# Shaping a nanobody around a phenylalanine of a DUF1488 protein

A phenylalanine on a helix, ringed by binder side chains, marks this site on the DUF1488 domain-containing protein from Planctomyces sp. SH-PL14. The binder is a 117-residue nanobody. All structures and binding effects described here are computed predictions, and none has been measured.

Target sequence: MAKHVEFTGKREYLFERNAVRFGAIVDGVPTWCIISEEAITAGGLPCSNALDLLRVFDQRFREVEAASRRRIDKADPNSEIVITRADLENG

Starting nanobody: QVQLVESGGGLVQAGDSLRLSCAASGRTFSLRIMGWFRQAPGKERERVASIWISDGFLDYADSVKGRFTISRDNAKRTLYLQMNTLKPEDTAVYYCAARDYSAKIYWGQGTQVTVSS

Computed backbone of the complex, before any changes:
């Protein structure tokens, strides 16, 4: 049973989480998804700045999108959507 | 570890300028990002401006862009926030914050900025 998911293209660095927060619309409801720098870089060296991190995120977005759809399909409506490195590796 | 101490807050009138300072001490060589955050009563803390240490990349909240300037004096290990054209909406406790490469976050105790109309 698949939810309708549309990614908005919005994404930003989130200082408090050391992560990228990116937007989706799930069955018409705006939803935020989060993926850590550690997950995006596969445990490699930290990025030099927020733009570099967003560039790497954009380059990997096909993988991130697939993992996000799987997480969203199983998530409760009010739960936080967090994409892990393991989620990326299993997709 | 790292200690951050803010200063320079106060009561000013709308349209005034104010400069905040944040003195950093301790193991500051490991710092990756420094920034200013603010929290008004009953609201969540929000990012105001940040600077990435390695290349000087600057990031500002839309609400302060063009009015506030973040800068850093590496020799004095001091972060600044120059706040021009202050508005009552800028009233908040302002916090200096830093993140190191190990993902630890350091927070100052805050300095109050109050802007009267």
């Amino acid at each position: 049973m698949a939810k309708h998911v549309e990614f908005t293209g919005k994404r930003e660095y989130l200082f408090e989480r050391n992560a990228v927060r990116f937007g989706a619309i799930v069955d018409g409801v705006p939803t935020w998804c989060i993926i850590s720098e550690e997950a995006i870089t596969a445990g490699g060296l930290p990025c030099s700045n927020a733009l570099d991190l967003l560039r790497v995120f954009d380059q990997r977005f096909r993988e991130v999108e697939a993992a996000s759809r799987r997480r969203i399909d199983k998530a409760d409506p009010n739960s936080e959507i967090v994409i892990t490195r393991a989620d990326l590796e299993n997709g | 570890q790292v200690q951050l101490v803010e200063s320079g807050g106060g009561l000013v009138q709308a349209g005034d300028s104010l400069r905040l300072s944040c003195a950093a001490s301790g193991r500051t060589f490991s710092l990756r990002i420094m920034g200013w955050f603010r929290q008004a009563p009953g609201k969540e803390r929000e990012r105001v401006a940040s600077i990435w240490i390695s290349d000087g990349f600057l990031d500002y909240a839309d609400s302060v862009k063009g009015r506030f300037t973040i800068s850093r004096d590496n020799a004095k290990r001091t972060l600044y926030l120059q706040m021009n054209t202050l508005k009552p909406e800028d009233t908040a406790v302002y916090y200096c914050a830093a993140r190191d490469y190990s993902a630890k976050i350091y927070w100052g105790q805050g300095t109050q900025v109050t802007v009267s109309s």

Numbering runs sequentially along each chain, without an antibody scheme, and mutations always belong to the binder. Initially, the binder's Ile33, Phe37, Ala97, Arg99 and Ile105 surround the target's Phe15. CDR2 meets the target from Ser48 to Ala50, while Arg32 of CDR1 forms a salt bridge with the target's Glu37.

## I105L

Ile105, in CDR3, rests against the target's Phe15. Leucine here is expected to help, and the variant becomes the best design so far. The contact persists, so moving the side chain's branch outward may simply improve the fit.

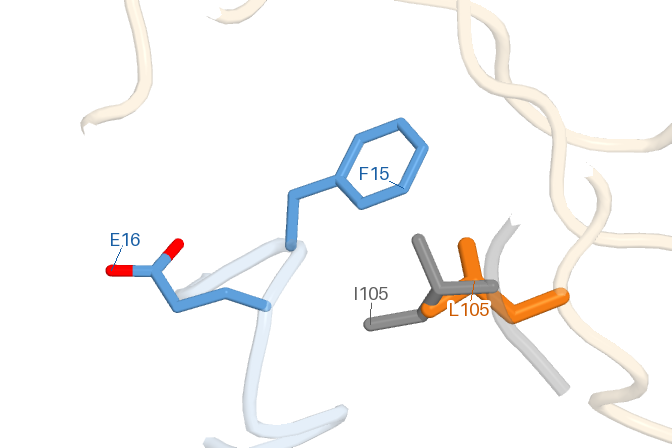
I105L beside the target's Phe15 and Glu16, with the old side chain gray, the new one orange and target residues blue. In every panel, a dashed line is a polar contact in that particular model; the discussion ignores those that don't recur across predictions.

## R99K

Arg99, in CDR3, hydrogen-bonds to the backbone of the target's Phe15 and touches Asn18. The lysine variant is expected to be a weaker binder. Lysine keeps the backbone bond and adds hydrogen bonds to the target's Tyr13 and Asn18, while CDR2 contacts shift. These apparent gains leave the setback unexplained.

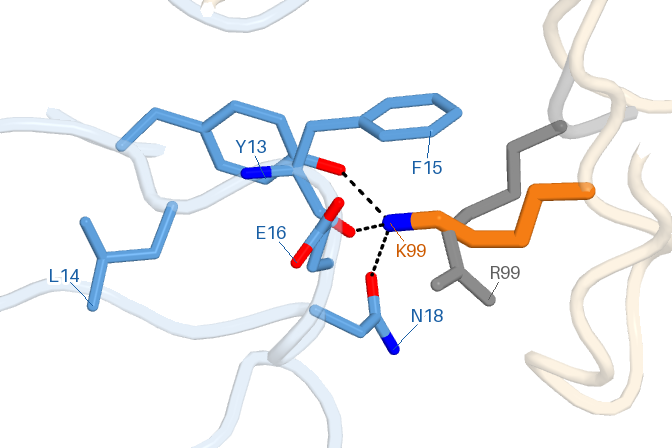
R99K with the target's Tyr13, Phe15 and Asn18.

## I33V + L105V

Ile33, in CDR1, touches the target's Tyr13 and Phe15, and Leu105 also meets Phe15. Shortening both is expected to hurt. Val33 loses Tyr13 and Val105 only grazes Phe15, suggesting looser packing in this setting.

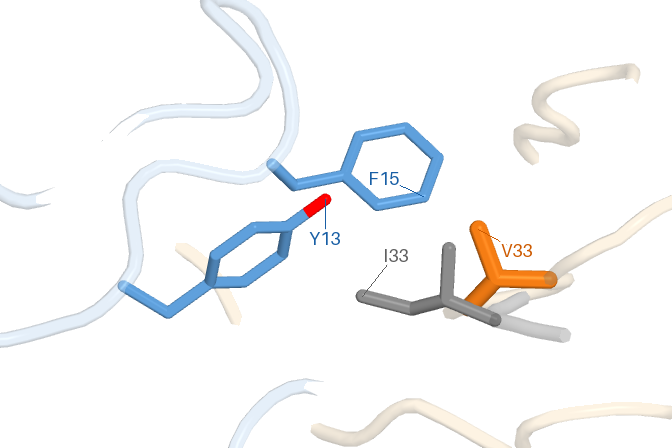
I33V with the target's Tyr13 and Phe15.

## W52R + D55Y

In CDR2, Trp52 lies across the target's Tyr13, Ser48, Asn49, Ala50 and Leu53. Asp55 touches Asn49 and hydrogen-bonds to the Ala50 backbone. This variant is expected to be a much weaker binder, with no reliable placement on the target. Arginine may poorly replace the broad ring, or tyrosine may crowd the loop.

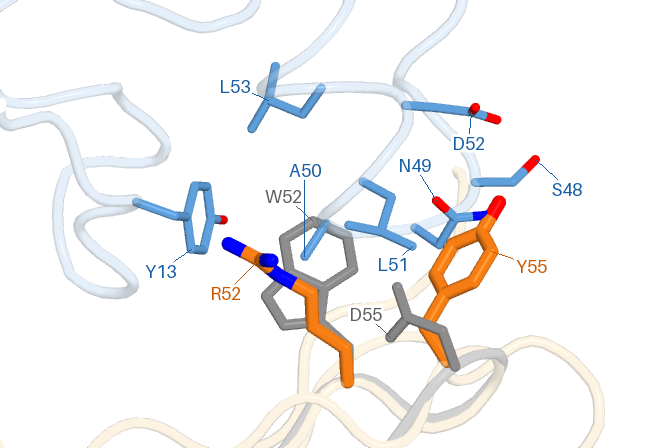
W52R + D55Y, laid onto the earlier pose, with the target's Tyr13 and Ser48 through Leu53.

## W52F + A97I

Here Trp52's wide contact patch is altered together with Ala97, which sits against the target's Phe15. The pair is expected to hurt badly, and the binding position becomes uncertain. Phenylalanine offers less surface than tryptophan, while isoleucine may not fit where alanine did.

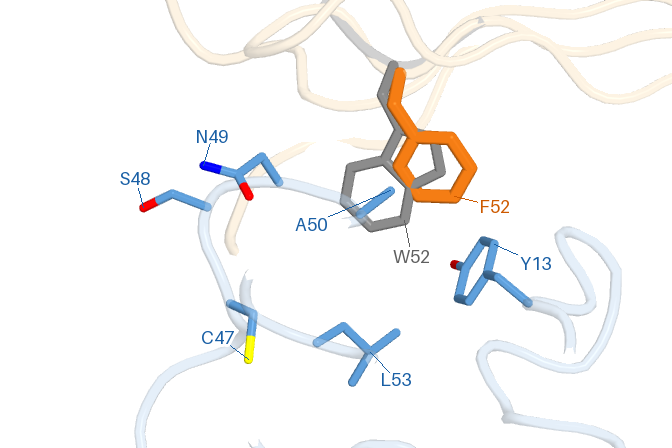
W52F, laid onto the earlier pose, with the target's Tyr13, Asn49 and Ala50.

## I33T + A97K

Ile33 and Ala97 both border the target's Phe15, with Ile33 also reaching Tyr13. Much weaker binding is expected, and no dependable complex emerges. A hydroxyl and a long, charged side chain probably suit this nonpolar enclosure poorly.

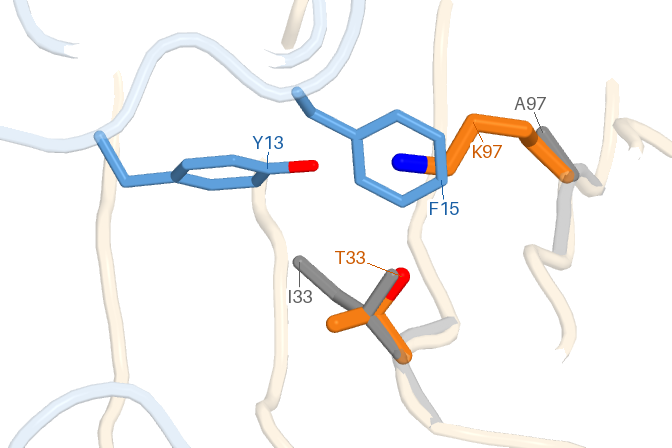
I33T + A97K, laid onto the earlier pose, with the target's Tyr13 and Phe15.

## I33V + W52I

Ile33 and Trp52 share the target's Tyr13 as a partner. Replacing both is expected to hurt severely, leaving the pose unresolved. Tryptophan's loss is the likelier cause, since Val33 has already appeared in a well-defined complex, although neither mutation is isolated.

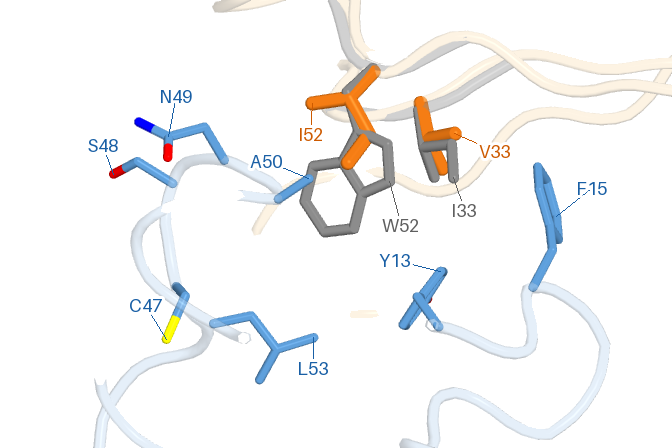
I33V + W52I, laid onto the earlier pose, with the target's Tyr13, Phe15 and Cys47 through Ala50.

## D59H + R99K

Asp59, in CDR2, lies near the target's similarly charged Glu12, while Arg99 holds the Phe15 backbone. The variant is expected to be a far weaker binder and has no trustworthy pose. R99K alone was less damaging, which implicates histidine despite its removal of an apparent repulsion.

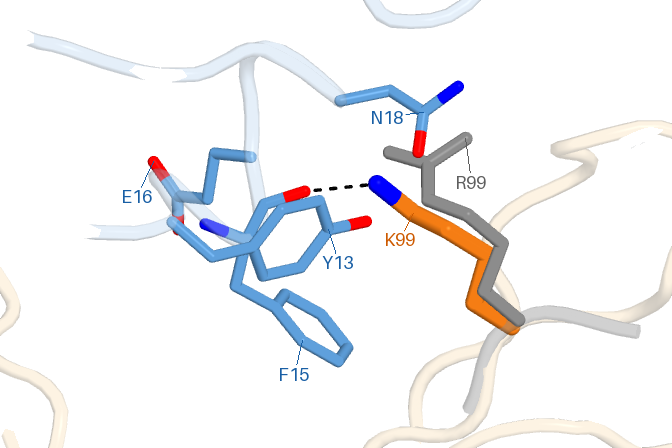
R99K with the target's Tyr13, Phe15 and Asn18.

## K104R

Lys104, in CDR3, has no lasting contact with the target. Arginine is expected to hurt. It finds no steady partner either, so the contacts offer no explanation.

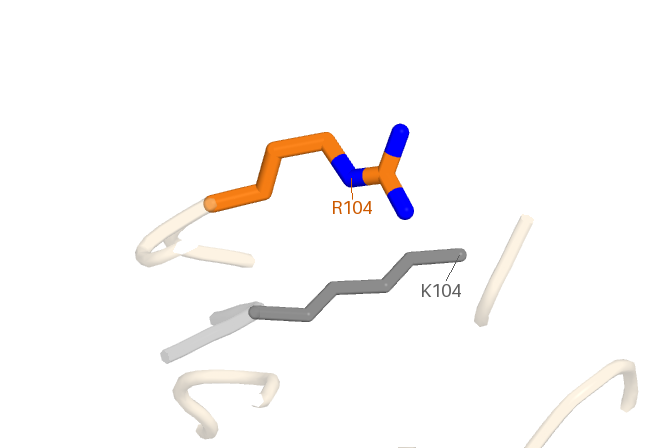
K104R, with no target residue near enough to draw.

## D55N + R99F

Asp55 and Arg99 hydrogen-bond to the target's backbone at Ala50 and Phe15, respectively. A much weaker binder is expected, with no settled binding position. Phenylalanine's side chain cannot donate a hydrogen bond, a plausible cause, though neutralizing Asp55 may contribute.

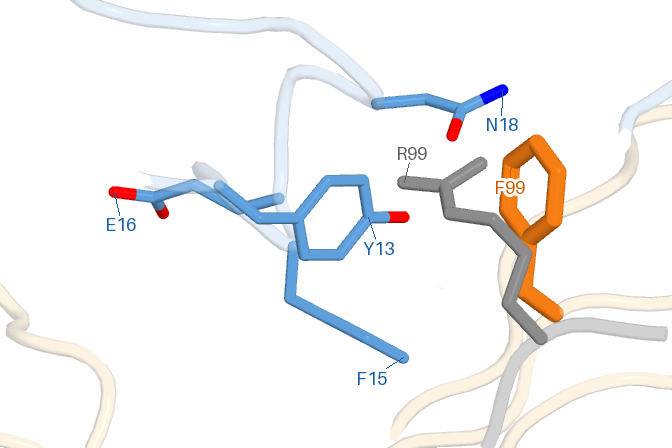
R99F with the target's Phe15, Glu16 and Asn18.

## L105Y

Leu105 packs against the target's Phe15. Tyrosine is expected to hurt greatly, and the complex cannot be modelled with confidence. Its rigid ring is probably too large for this space.

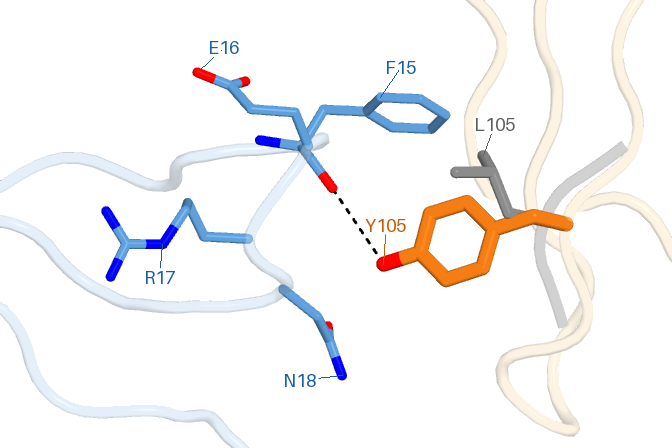
L105Y with the target's Phe15 through Asn18.

## M34L + F57Q

Met34, in CDR1, brushes the target's Phe15, and Phe57, in CDR2, rests on Ala50. This variant is expected to be a weaker binder. Leu34 remains peripheral, and Gln57 only skims the target's Asn49, Ala50 and Leu51, so lost aromatic packing is a possible cause.

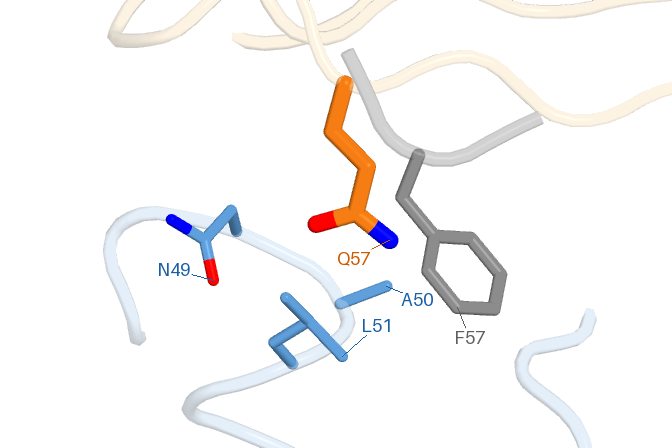
F57Q with the target's Asn49, Ala50 and Leu51.

## R99K + A103L

Arg99 bonds to the target's Phe15 backbone and touches Asn18, which Ala103 of CDR3 scarcely reaches. Together the mutations are expected to help, and both enter the best design so far.

Lys99 again hydrogen-bonds to the target's Tyr13, Asn18 and Phe15 backbone. Leu103 now packs against Asn18, and the binder's Arg45 gains a salt bridge with the target's Glu16. Because R99K alone was unfavorable, A103L makes the difference in this background, perhaps by supporting Asn18 where lysine meets it.

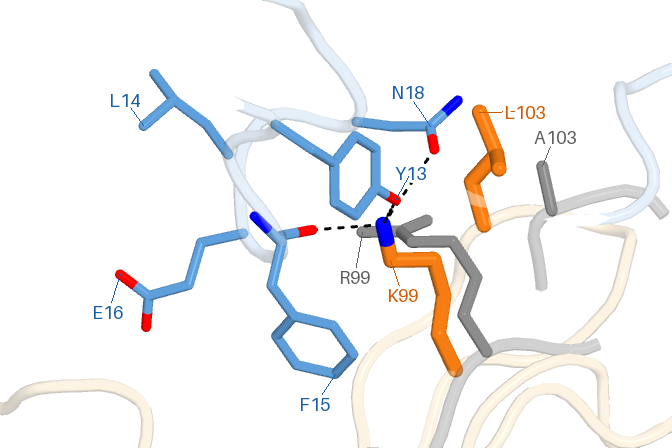
R99K + A103L with the target's Tyr13, Phe15 and Asn18.

## D55V + K99R

Asp55 now hydrogen-bonds to the target's Asn49, though near the like charge of Asp52, and Lys99 links Tyr13, Phe15 and Asn18. Changing both is expected to give a much weaker binder. Val55 touches the target's Ser48 but cannot keep the Asn49 bond. Arg99 bonds to the Phe15 and Glu16 backbone, giving up lysine's side-chain partners, and Leu103 loses Asn18. Either disruption could be responsible.

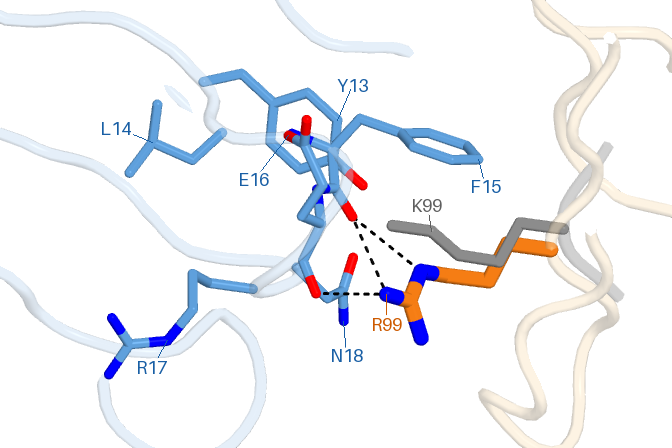
K99R with the target's Tyr13, Phe15, Glu16 and Asn18.

## R32N + K99L

Arg32 pairs with the target's Glu37, touches Pro46 and bonds to the Cys47 backbone, while Lys99 bridges Tyr13, Phe15 and Asn18. These mutations are expected to hurt heavily, and no credible pose remains. Asparagine cannot form the salt bridge, nor leucine the hydrogen bonds, so two polar anchors probably fail together.

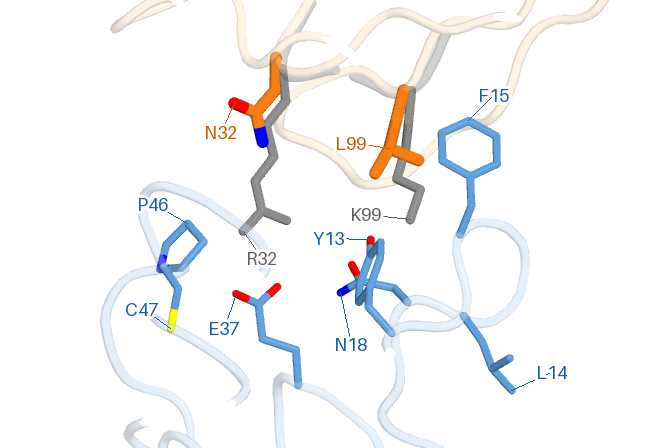
R32N + K99L, laid onto the earlier pose, with the target's Tyr13, Phe15, Asn18, Glu37 and Cys47.

## I33V + L105V

This pair returns, now alongside Lys99 and Leu103. Beforehand, Ile33 touches the target's Tyr13 and Phe15, and Leu105 touches Phe15 and Glu16. The variant is expected to be a stronger binder, and both mutations are kept.

Both valines pack against Phe15, although several contacts disappear, including the salt bridge from the binder's Arg45. The altered CDR3 may seat Phe15 so that shorter side chains suffice, but the contacts do not fully explain the reversal.

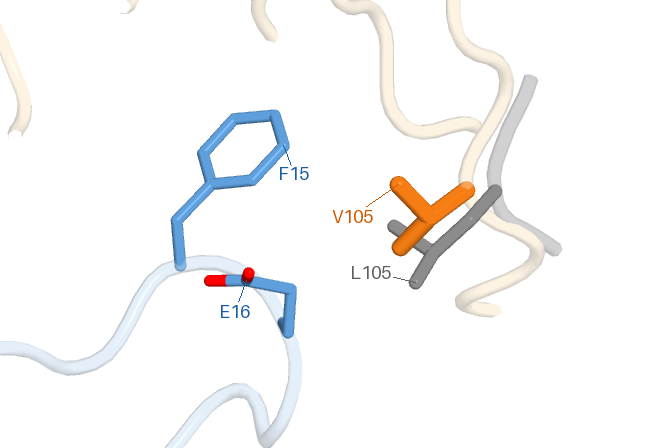
L105V with the target's Phe15 and Glu16.

## What this target wants from a binder

The best design overall carries I33V + R99K + A103L + I105V relative to the start. It has a confidently modelled interface and is expected to be a much stronger binder.

Final nanobody: QVQLVESGGGLVQAGDSLRLSCAASGRTFSLRVMGWFRQAPGKERERVASIWISDGFLDYADSVKGRFTISRDNAKRTLYLQMNTLKPEDTAVYYCAAKDYSLKVYWGQGTQVTVSS

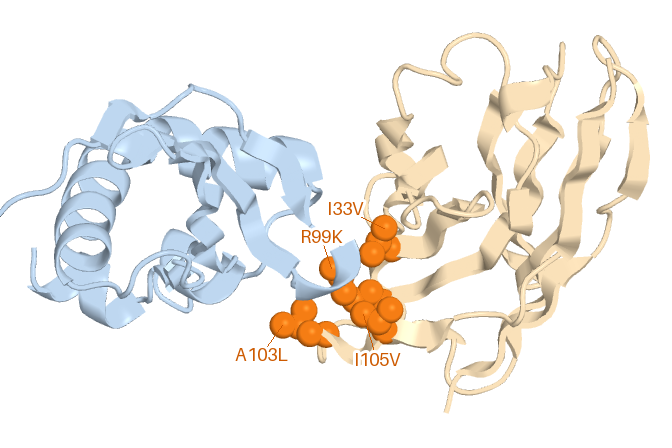
The final complex, target pale blue and binder pale orange, with side chains that differ from the start as orange spheres.

The predictions favor a nonpolar enclosure for the target's Phe15, built from the binder's Val33, Phe37, Ala97 and Val105. The best size depends on the neighbors, as the valine pair helps only once Lys99 and Leu103 are present. Position 99 appears to need a positively charged hydrogen-bond donor, with lysine preferred when Leu103 also packs against the target's Asn18.

Elsewhere, the favored design keeps Trp52 across the target's Tyr13, Asn49 and Ala50, Phe57 against Asn49 and Leu51, Asp55 bonded to Asn49, and Arg32 paired with Glu37. Support for these residues is indirect, since each was changed only in combination.

The predictions argue against tyrosine at binder position 105, bulk or charge at 97, hydrophobic side chains at 99, and replacing Trp52. They also give no support to replacing Asp55 or Asp59 merely because a like charge lies nearby.